The target was an FAD-binding domain-containing protein from Microvirga ossetica.

Target sequence: MSSHSRSNAAHDSLQLLCESTITQIGVNYRGSRLSDGSAGSVRGGDRLPWVTTASSAGEEDDNFAPLRTLKWQVHVYGECGAGIAEACARRGLALHVFPWQAMTARAGLKQGAVYLVRPDGHIGLADPDASPARLEQYLDTRGVQP

Starting antibody Fv, numbered sequentially along each chain: VH: QVQLTESGPGLVAPSQSLSITCTVSGFSLTSYFIHWVRQPPGKGLEWLVVIKPDGDKYYNSALKSRLSISKDNSKSQVFLKMNSLQTDDTAMYYCARDDDMDYWGQGTTLTVSS VL: DIELTQSPATLSVTPGDSVSLSCRASQSISKYLHWYQQKSHESPRLLIKYAKELLSGIPSRFSGSGSGTDFTLSINSVETEDFGMYFCQQVLLFPFTFGGGTKLEIK

Folding the sequences together gives this model.
């Protein structure tokens, strides 16, 4: 498990996804060494499902907007525990917390799970238990430097 | 064409358990949410539970301790079970497809009476 | 849970009248509200989804408006087949919830 693939790539992750296969919707990397776990119907190696959520002010936000940074990032849909927030801060990982809503359930996401999203928009780690230790172990084992 | 059909026992004594089946056709349970909704005679609609394609479930908060839902994708059937029936569980029980509930069954009546 | 309050409980009108039915949510639900019609001994029928989207096959005299917490179903020139129960439903958060209903009846 020594793969250090495209964690530091400067490319637009959405463009890389468009160029990877003929059928962009069906692309996943479930067998990849960067792929770990599952939460809901989303597994490591899958493309992050696109979803819109409603803010408390009634505006709609889209979970792909943060992907424009082309960096490793953590998404949580619902409540995020202090342990995950602290782990993200220690590691310099961006943390994006989205509200838990029927649309997120429809997209196959799991409430409160940790989704570590690769720069290319695919899931590296999907952890339904939202374990800070598991997140940090993934980063260490695979040499991910945010 | 999309169809949903509920079937159940009709009449059940208090304190017993209920099992109601929703049989679907024209779509796959691996692709669509199925909701259960009930309506007591002369009253409004009460949402009960949903089962997702992946098997995750969300329940009415007040009824969660008495409800369970399961499905058999290969038989195109969704099963609602309710324990500890009381007379105020008397209602029409509906299944409906997906979050916008664009397709409903015709409903099946449950009467809970001694 | 999100509560929906429908008003009035009963609305008595003469065919040809124009009416508005109110649904108020206990917190913002953005556009995530559906409207149903239910006639005696029938299943509910979806009329409008996401506050404003009229389903195919529903007469154009029906319309929906509102966002956030206050929503309105309007019927322009009520016809005799429109009498029955009307329910709103929020679809933003599980558990989904219904309003208590408005009965539209002939005066």
């Amino acid at each position: 498990m020594s793969s250090h693939s495209r964690s530091n790539a400067a490319h637009d992750s959405l463009q890389l996804l468009c160029e990877s296969t003929i059928t962009q919707i069906g692309v996943n990397y479930r067998g990849s060494r960067l792929s770990d776990g599952s939460a809901g119907s989303v597994r490591g190696g899958d493309r992050l499902p696109w979803v819109t959520t409603a803010s408390s002010a009634g505006e709609e936000d889209d979970n792909f907007a943060p992907l424009r940074t082309l960096k490793w990032q953590v998404h949580v849909y619902g409540e995020c525990g202090a342990g995950i927030a602290e782990a993200c801060a220690r590691r310099g990982l961006a943390l994006h917390v989205f509200p838990w809503q029927a649309m997120t359930a429809r997209a196959g996401l799991k409430q409160g799970a940790v989704y570590l999203v690769r720069p290319d928009g695919h899931i590296g780690l999907a952890d339904p238990d939202a374990s800070p230790a598991r997140l940090e172990q993934y980063l260490d084992t695979r040499g991910v430097q945010p | 064409q999309v169809q949903l059909t509920e079937s159940g026992p009709g009449l059940v004594a208090p304190s017993q358990s209920l099992s109601i089946t929703c049989t679907v056709s024209g779509f796959s349970l691996t692709s669509y949410f199925i909701h259960w909704v009930r309506q007591p005679p002369g009253k409004g609609l009460e949402w009960l539970v949903v089962i997702k394609p992946d098997g995750d479930k969300y329940y009415n908060s007040a009824l969660k301790s008495r409800l369970s839902i399961s499905k058999d994708n290969s038989k195109s059937q969704v099963f609602l079970k309710m324990n500890s029936l009381q007379t105020d569980d008397t209602a029409m029980y509906y299944c409906a497809r997906d979050d916008d509930m664009d397709y409903w069954g015709q409903g099946t009546t449950l009467t809970v009476s001694s | 849970d999100i509560e929906l309050t429908q008003s009035p409980a009963t609305l008595s009108v003469t065919p040809g009248d124009s009416v508005s039915l109110s649904c108020r949510a206990s917190q913002s639900i953005s556009k995530y509200l559906h409207w149903y019609q239910q006639k005696s001994h029938e299943s509910p029928r979806l009329l409008i989804k996401y506050a404003k989207e009229l389903l195919s096959g529903i007469p154009s005299r029906f319309s929906g408006s509102g966002s956030g917490t206050d929503f309105t179903l309007s019927i322009n020139s009520v016809e005799t087949e429109d009498f029955g129960m009307y329910f709103c439903q929020q679809v933003l958060l599980f558990p989904f919830t219904f309003g208590g209903g408005t009965k539209l009846e002939i005066k």

All structures and binding changes described here were computed predictions, not measurements.

The first design, VH D100E, left predicted affinity essentially unchanged. Neither aspartate nor the longer glutamate made a steady contact with the target from this CDR-H3 position. The starting antibody remained the baseline.

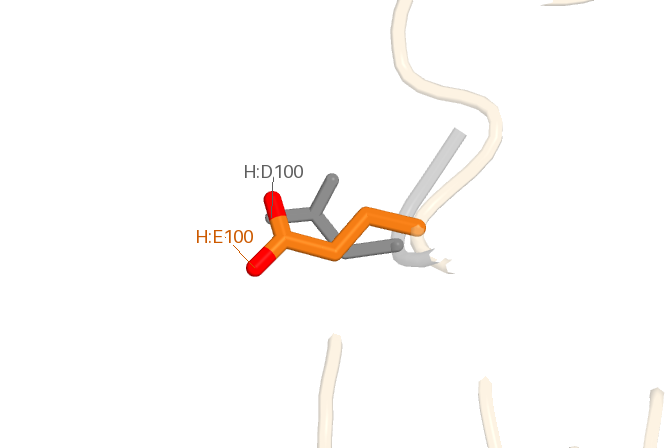
VH D100E, with no target residue near enough to draw; close-ups show the old side chain in gray, the new in orange and target residues in blue. These views use one predicted model apiece and draw its polar contacts as dashes; the text follows the consensus of the predictions, so the two can differ.

VL Y32F, in CDR-L1, was favored by the calculation and became the baseline. Removing the hydroxyl gave up a hydrogen bond to target E60, but the ring still lay against target M103, and VL K31 now packed against E60. Elsewhere, VH D54 lost its hydrogen bond to the target S41 backbone, VH Y58 loosened from target W100, and VL L92 left M103. A nonpolar ring may suit the methionine better, although these contacts alone did not explain the gain.

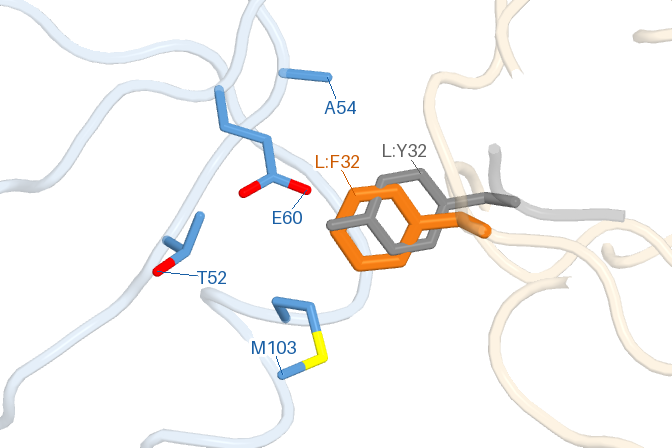
VL Y32F beside target T52, A54, E60 and M103.

With VH Y58V, VH D98Q and the reversion VL F32Y together, the modelled interface deteriorated sharply. No reliable binding arrangement emerged, so there were no new contacts to interpret. The design removed an aromatic ring near target W100 and a negative charge near target R106, both only in light contact in the baseline, and undid the previous gain. Any of these could have contributed, and none was kept.

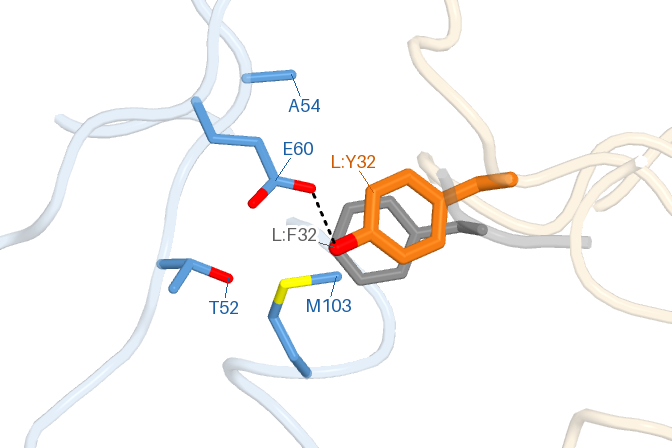
VL F32Y with target T52, A54, E60 and M103.

VH D99L made little difference to predicted affinity. In CDR-H3, aspartate had formed a salt bridge and a backbone hydrogen bond with target R106, whereas leucine packed against A102 and R106 on the same target helix. Nonpolar contact apparently made up for the lost polar interactions. The baseline kept aspartate.

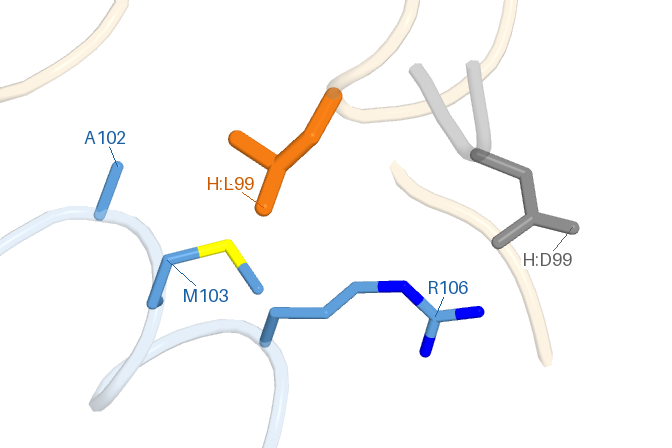
VH D99L near target A102, M103 and R106, with the old binder overlaid on the new pose.

For VH K52L, in CDR-H2, predicted affinity was higher. Lysine had rested against target A105, and leucine only grazed it, but VH Y58 gained a hydrogen bond to target W100. The benefit may therefore have been indirect, or may have come from removing a positive charge beside a nonpolar side chain. Leucine was carried forward.

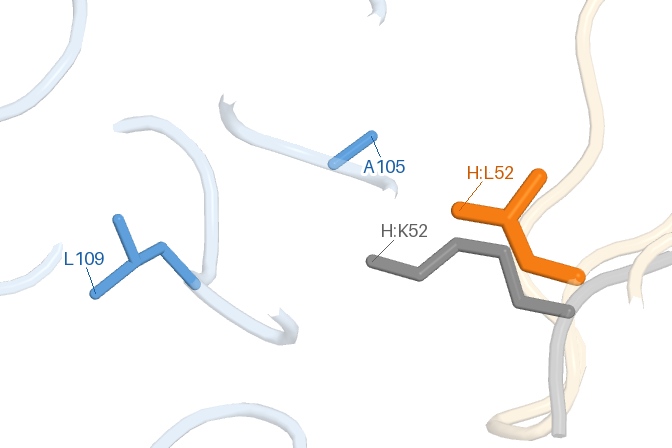
VH K52L beside target A105 and L109.

The combination of VL S28I, F32V and L92I was disfavored by the calculation and was dropped. VL I28 only brushed target S56 and G58, adding little over serine. VL F32 had packed on target T52 and M103, while the smaller valine made no steady contact. In CDR-L3, VL I92 kept its packing on target Q101 and its backbone hydrogen bond to A102, but lost A54. Loss of the ring was a plausible cause, though it was not tested alone.

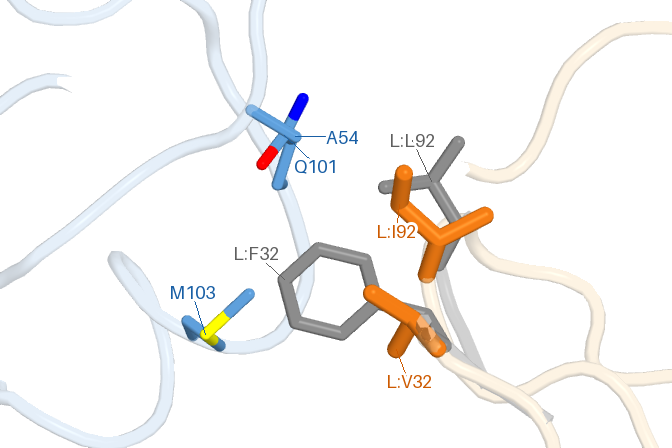
VL L92I and F32V near target A54, Q101 and M103, with the old binder overlaid on the new pose.

VH D99L, now on the baseline containing VH L52, left the modelled interface about as good as before. Here aspartate had only marginal contact with target R106, and leucine packed against both M103 and R106. The added contact did not bring a predicted gain, and the baseline stood.

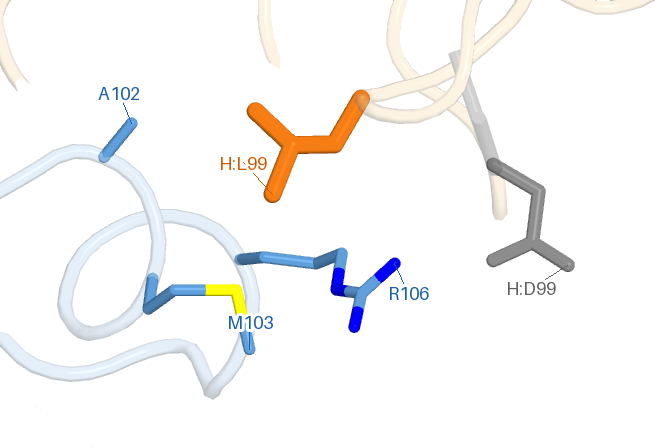
VH D99L with target A102, M103 and R106, the old binder superposed on the new pose.

When VH D99L was paired with VH D100E, the modelled interface improved, and both entered the baseline. Leucine again packed on target M103 and R106, while glutamate formed a salt bridge with R106 that the shorter VH D100 had not made. Comparison with the preceding design showed that glutamate helped when leucine was present, although it had been neutral in the starting antibody. Arginine has a hydrocarbon stem and a charged tip, and this pair seemed to provide a partner for each.

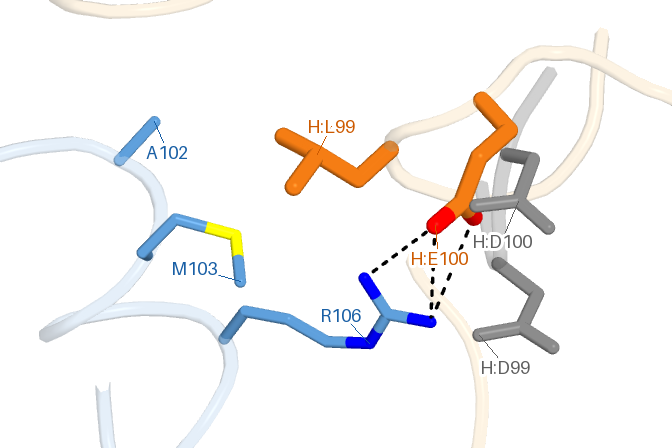
VH D99L and D100E by target A102, M103 and R106, with the old binder overlaid on the new pose.

The calculation was indifferent to VH K57P. Neither lysine nor proline held a steady target contact from this CDR-H2 position. Neighboring VH Y58 gained packing on target W100, but without a clear predicted benefit, so lysine stayed.

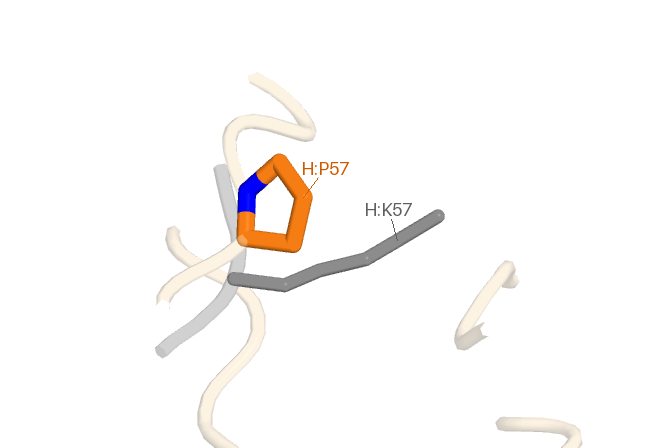
VH K57P, with no target residue close enough to be shown.

A design combining VH D56F, VL Y50F and VL L92V had much lower predicted affinity and was discarded. VH D56 had formed a salt bridge with target K110, and phenylalanine offered no steady contact in its place. The other changes looked mild. In CDR-L2, VL F50 packed on target M103, which tyrosine had only skimmed. VL V92 preserved leucine's contacts with target A54, Q101 and A102, and VL S30 gained contact with A54. The lost salt bridge was thus the likeliest explanation, though the design did not isolate it.

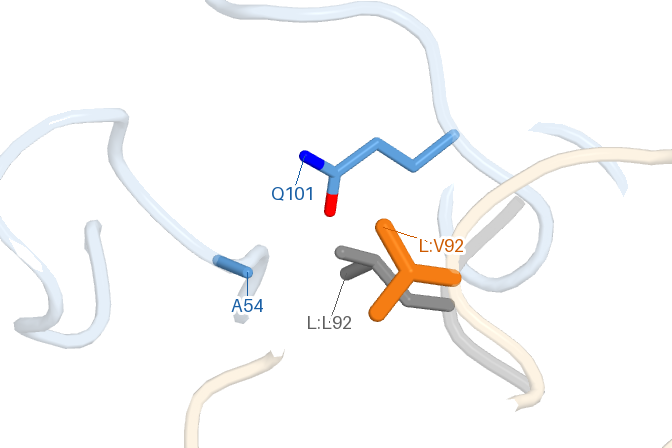
VL L92V beside target A54 and Q101.

VH F33Q, VH I34V and VL F96L were together favored by the calculation and formed the new baseline. In CDR-H1, VH F33 had packed on target A105 and R106, whereas glutamine just grazed R106. VH position 34 had no steady target contact before or after. In CDR-L3, VL L96 touched target A102 more lightly than phenylalanine had. Meanwhile, new packing appeared between VH D54 and target G40, VH Y58 and target W100, and VL F94 and target A105. Removing two bulky rings may have let the surrounding loops settle against the target, but no single replacement could be credited.

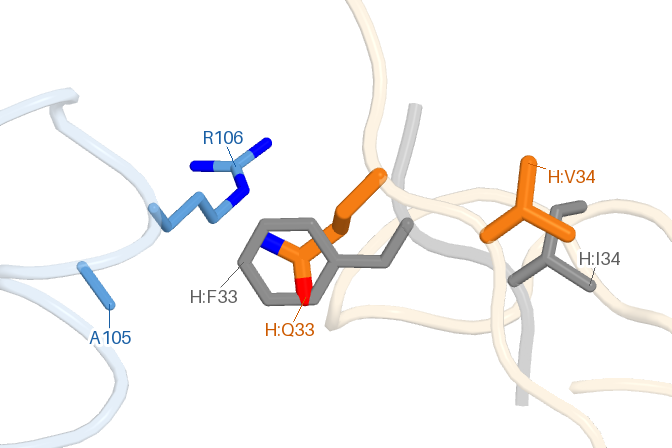
VH F33Q and I34V near target A105 and R106.

After VL F94H, the modelled interface deteriorated severely. This CDR-L3 phenylalanine had covered target A102 and A105, while histidine found no steady contact. The antibody shifted on the target, and VH Y58 lost its hydrogen bond to target W100. The two alanines present a nonpolar patch with no side-chain hydrogen-bonding partner, which probably suited the smaller, polar ring poorly. Phenylalanine was retained.

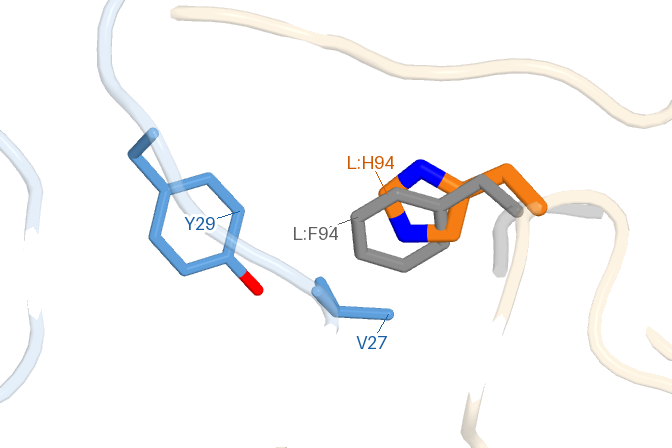
VL F94H with target V27 and Y29, the old binder superposed on the new pose.

With VH Y58W and VL L92T, predicted affinity held roughly level. Tryptophan kept the packing on target W100 but not tyrosine's hydrogen bond. Threonine lost the packing on target Q101, and VL S30 gained contact with target A54. The backbone hydrogen bond from VL position 92 to target A102 survived, as it had with isoleucine and valine, consistent with an interaction that needs no particular side chain. Neither replacement was adopted.

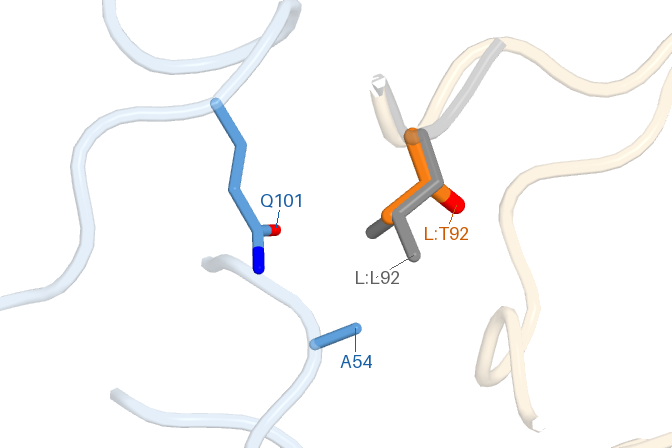
VL L92T next to target A54 and Q101.

VH D54N with VH L99R was strongly disfavored by the calculation, and the complex could no longer be placed with confidence. In the baseline, VH D54 lay against target G40, and VH L99 packed on target A102, M103 and R106. An arginine there would bring positive charge up to R106 and disturb a largely nonpolar contact. That seemed the more likely problem, although the loss of the aspartate's charge could also have mattered. Both replacements were rejected.

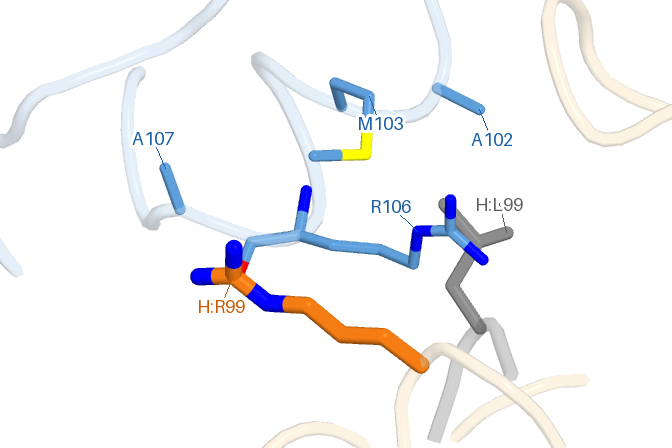
VH L99R with target A102, M103, R106 and A107.

For VL L96K, predicted affinity was lower, and leucine stayed. Leucine had made only slight contact with target A102, but lysine made no steady contact and the antibody adopted a different pose. Since the earlier designs had accommodated both phenylalanine and leucine here, the position probably needed nonpolar character more than extensive target contact.

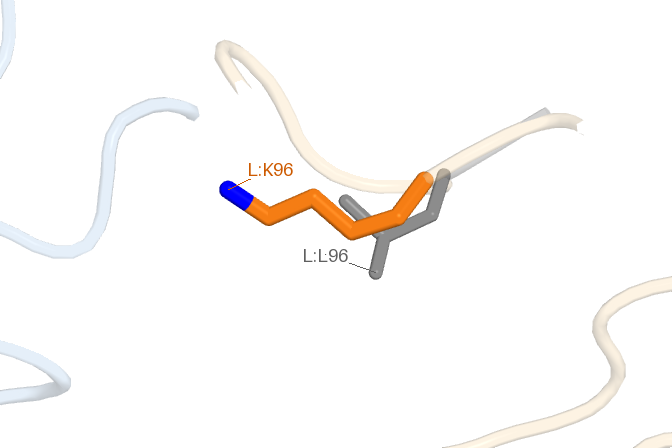
VL L96K, with the old binder overlaid on the new pose and no target residue within drawing distance.

VL L93I was neutral in the calculation. Both isomers packed against target Q101, suggesting that this CDR-L3 contact was insensitive to where the side chain branched. The baseline was unchanged.

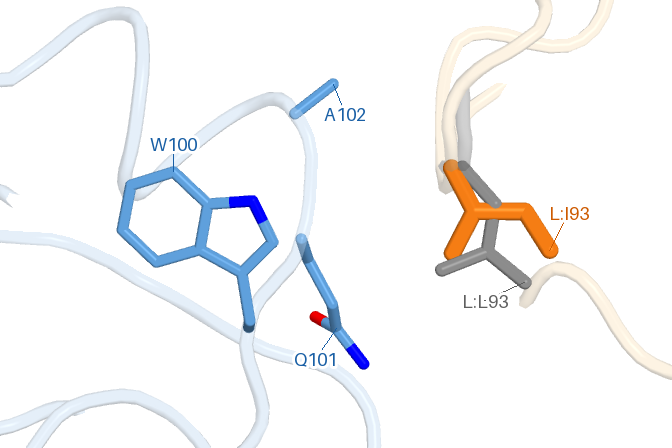
VL L93I beside target W100, Q101 and A102.

The best design overall carried VH F33Q, I34V, K52L, D99L and D100E with VL Y32F and F96L. Its interface was confidently modelled, and its predicted affinity was far higher than that of the starting antibody.

Final sequences: VH: QVQLTESGPGLVAPSQSLSITCTVSGFSLTSYQVHWVRQPPGKGLEWLVVILPDGDKYYNSALKSRLSISKDNSKSQVFLKMNSLQTDDTAMYYCARDLEMDYWGQGTTLTVSS VL: DIELTQSPATLSVTPGDSVSLSCRASQSISKFLHWYQQKSHESPRLLIKYAKELLSGIPSRFSGSGSGTDFTLSINSVETEDFGMYFCQQVLLFPLTFGGGTKLEIK

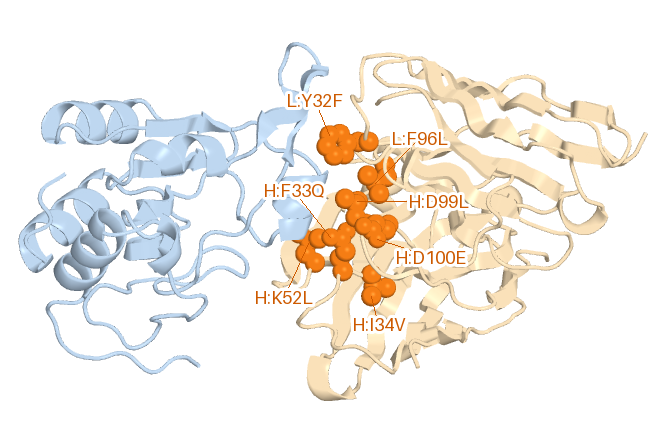
The whole final complex, with the target in pale blue, the binder in pale orange and side chains that differ from the start as orange spheres.

The predictions favored a binder that covered the target helix bearing A102, M103, A105 and R106 with nonpolar side chains. That meant phenylalanine at VL 94 over the two alanines, phenylalanine at VL 32 against M103, and leucine at VH 99 along A102, M103 and R106. Around this core, the best design paired charges: VH D98 and E100 with target R106, VH D56 with target K110, and VL K31 with target E60. An aromatic residue at VH 58 met target W100, while VL 92 bonded through its backbone to target A102, and leucine or isoleucine at VL 93 rested on target Q101. Leucine was preferred to lysine at VH 52, and smaller residues at VH 33 and VL 96 were favored as part of a combined change.

The clearest things to avoid, according to the predictions, were a polar ring at VL 94 and a positive charge at VL 96. Evidence from combined replacements also argued, less directly, against shrinking VL F32, removing the acids at VH 56 or VH 98, and placing arginine at VH 99 beside the target's own R106.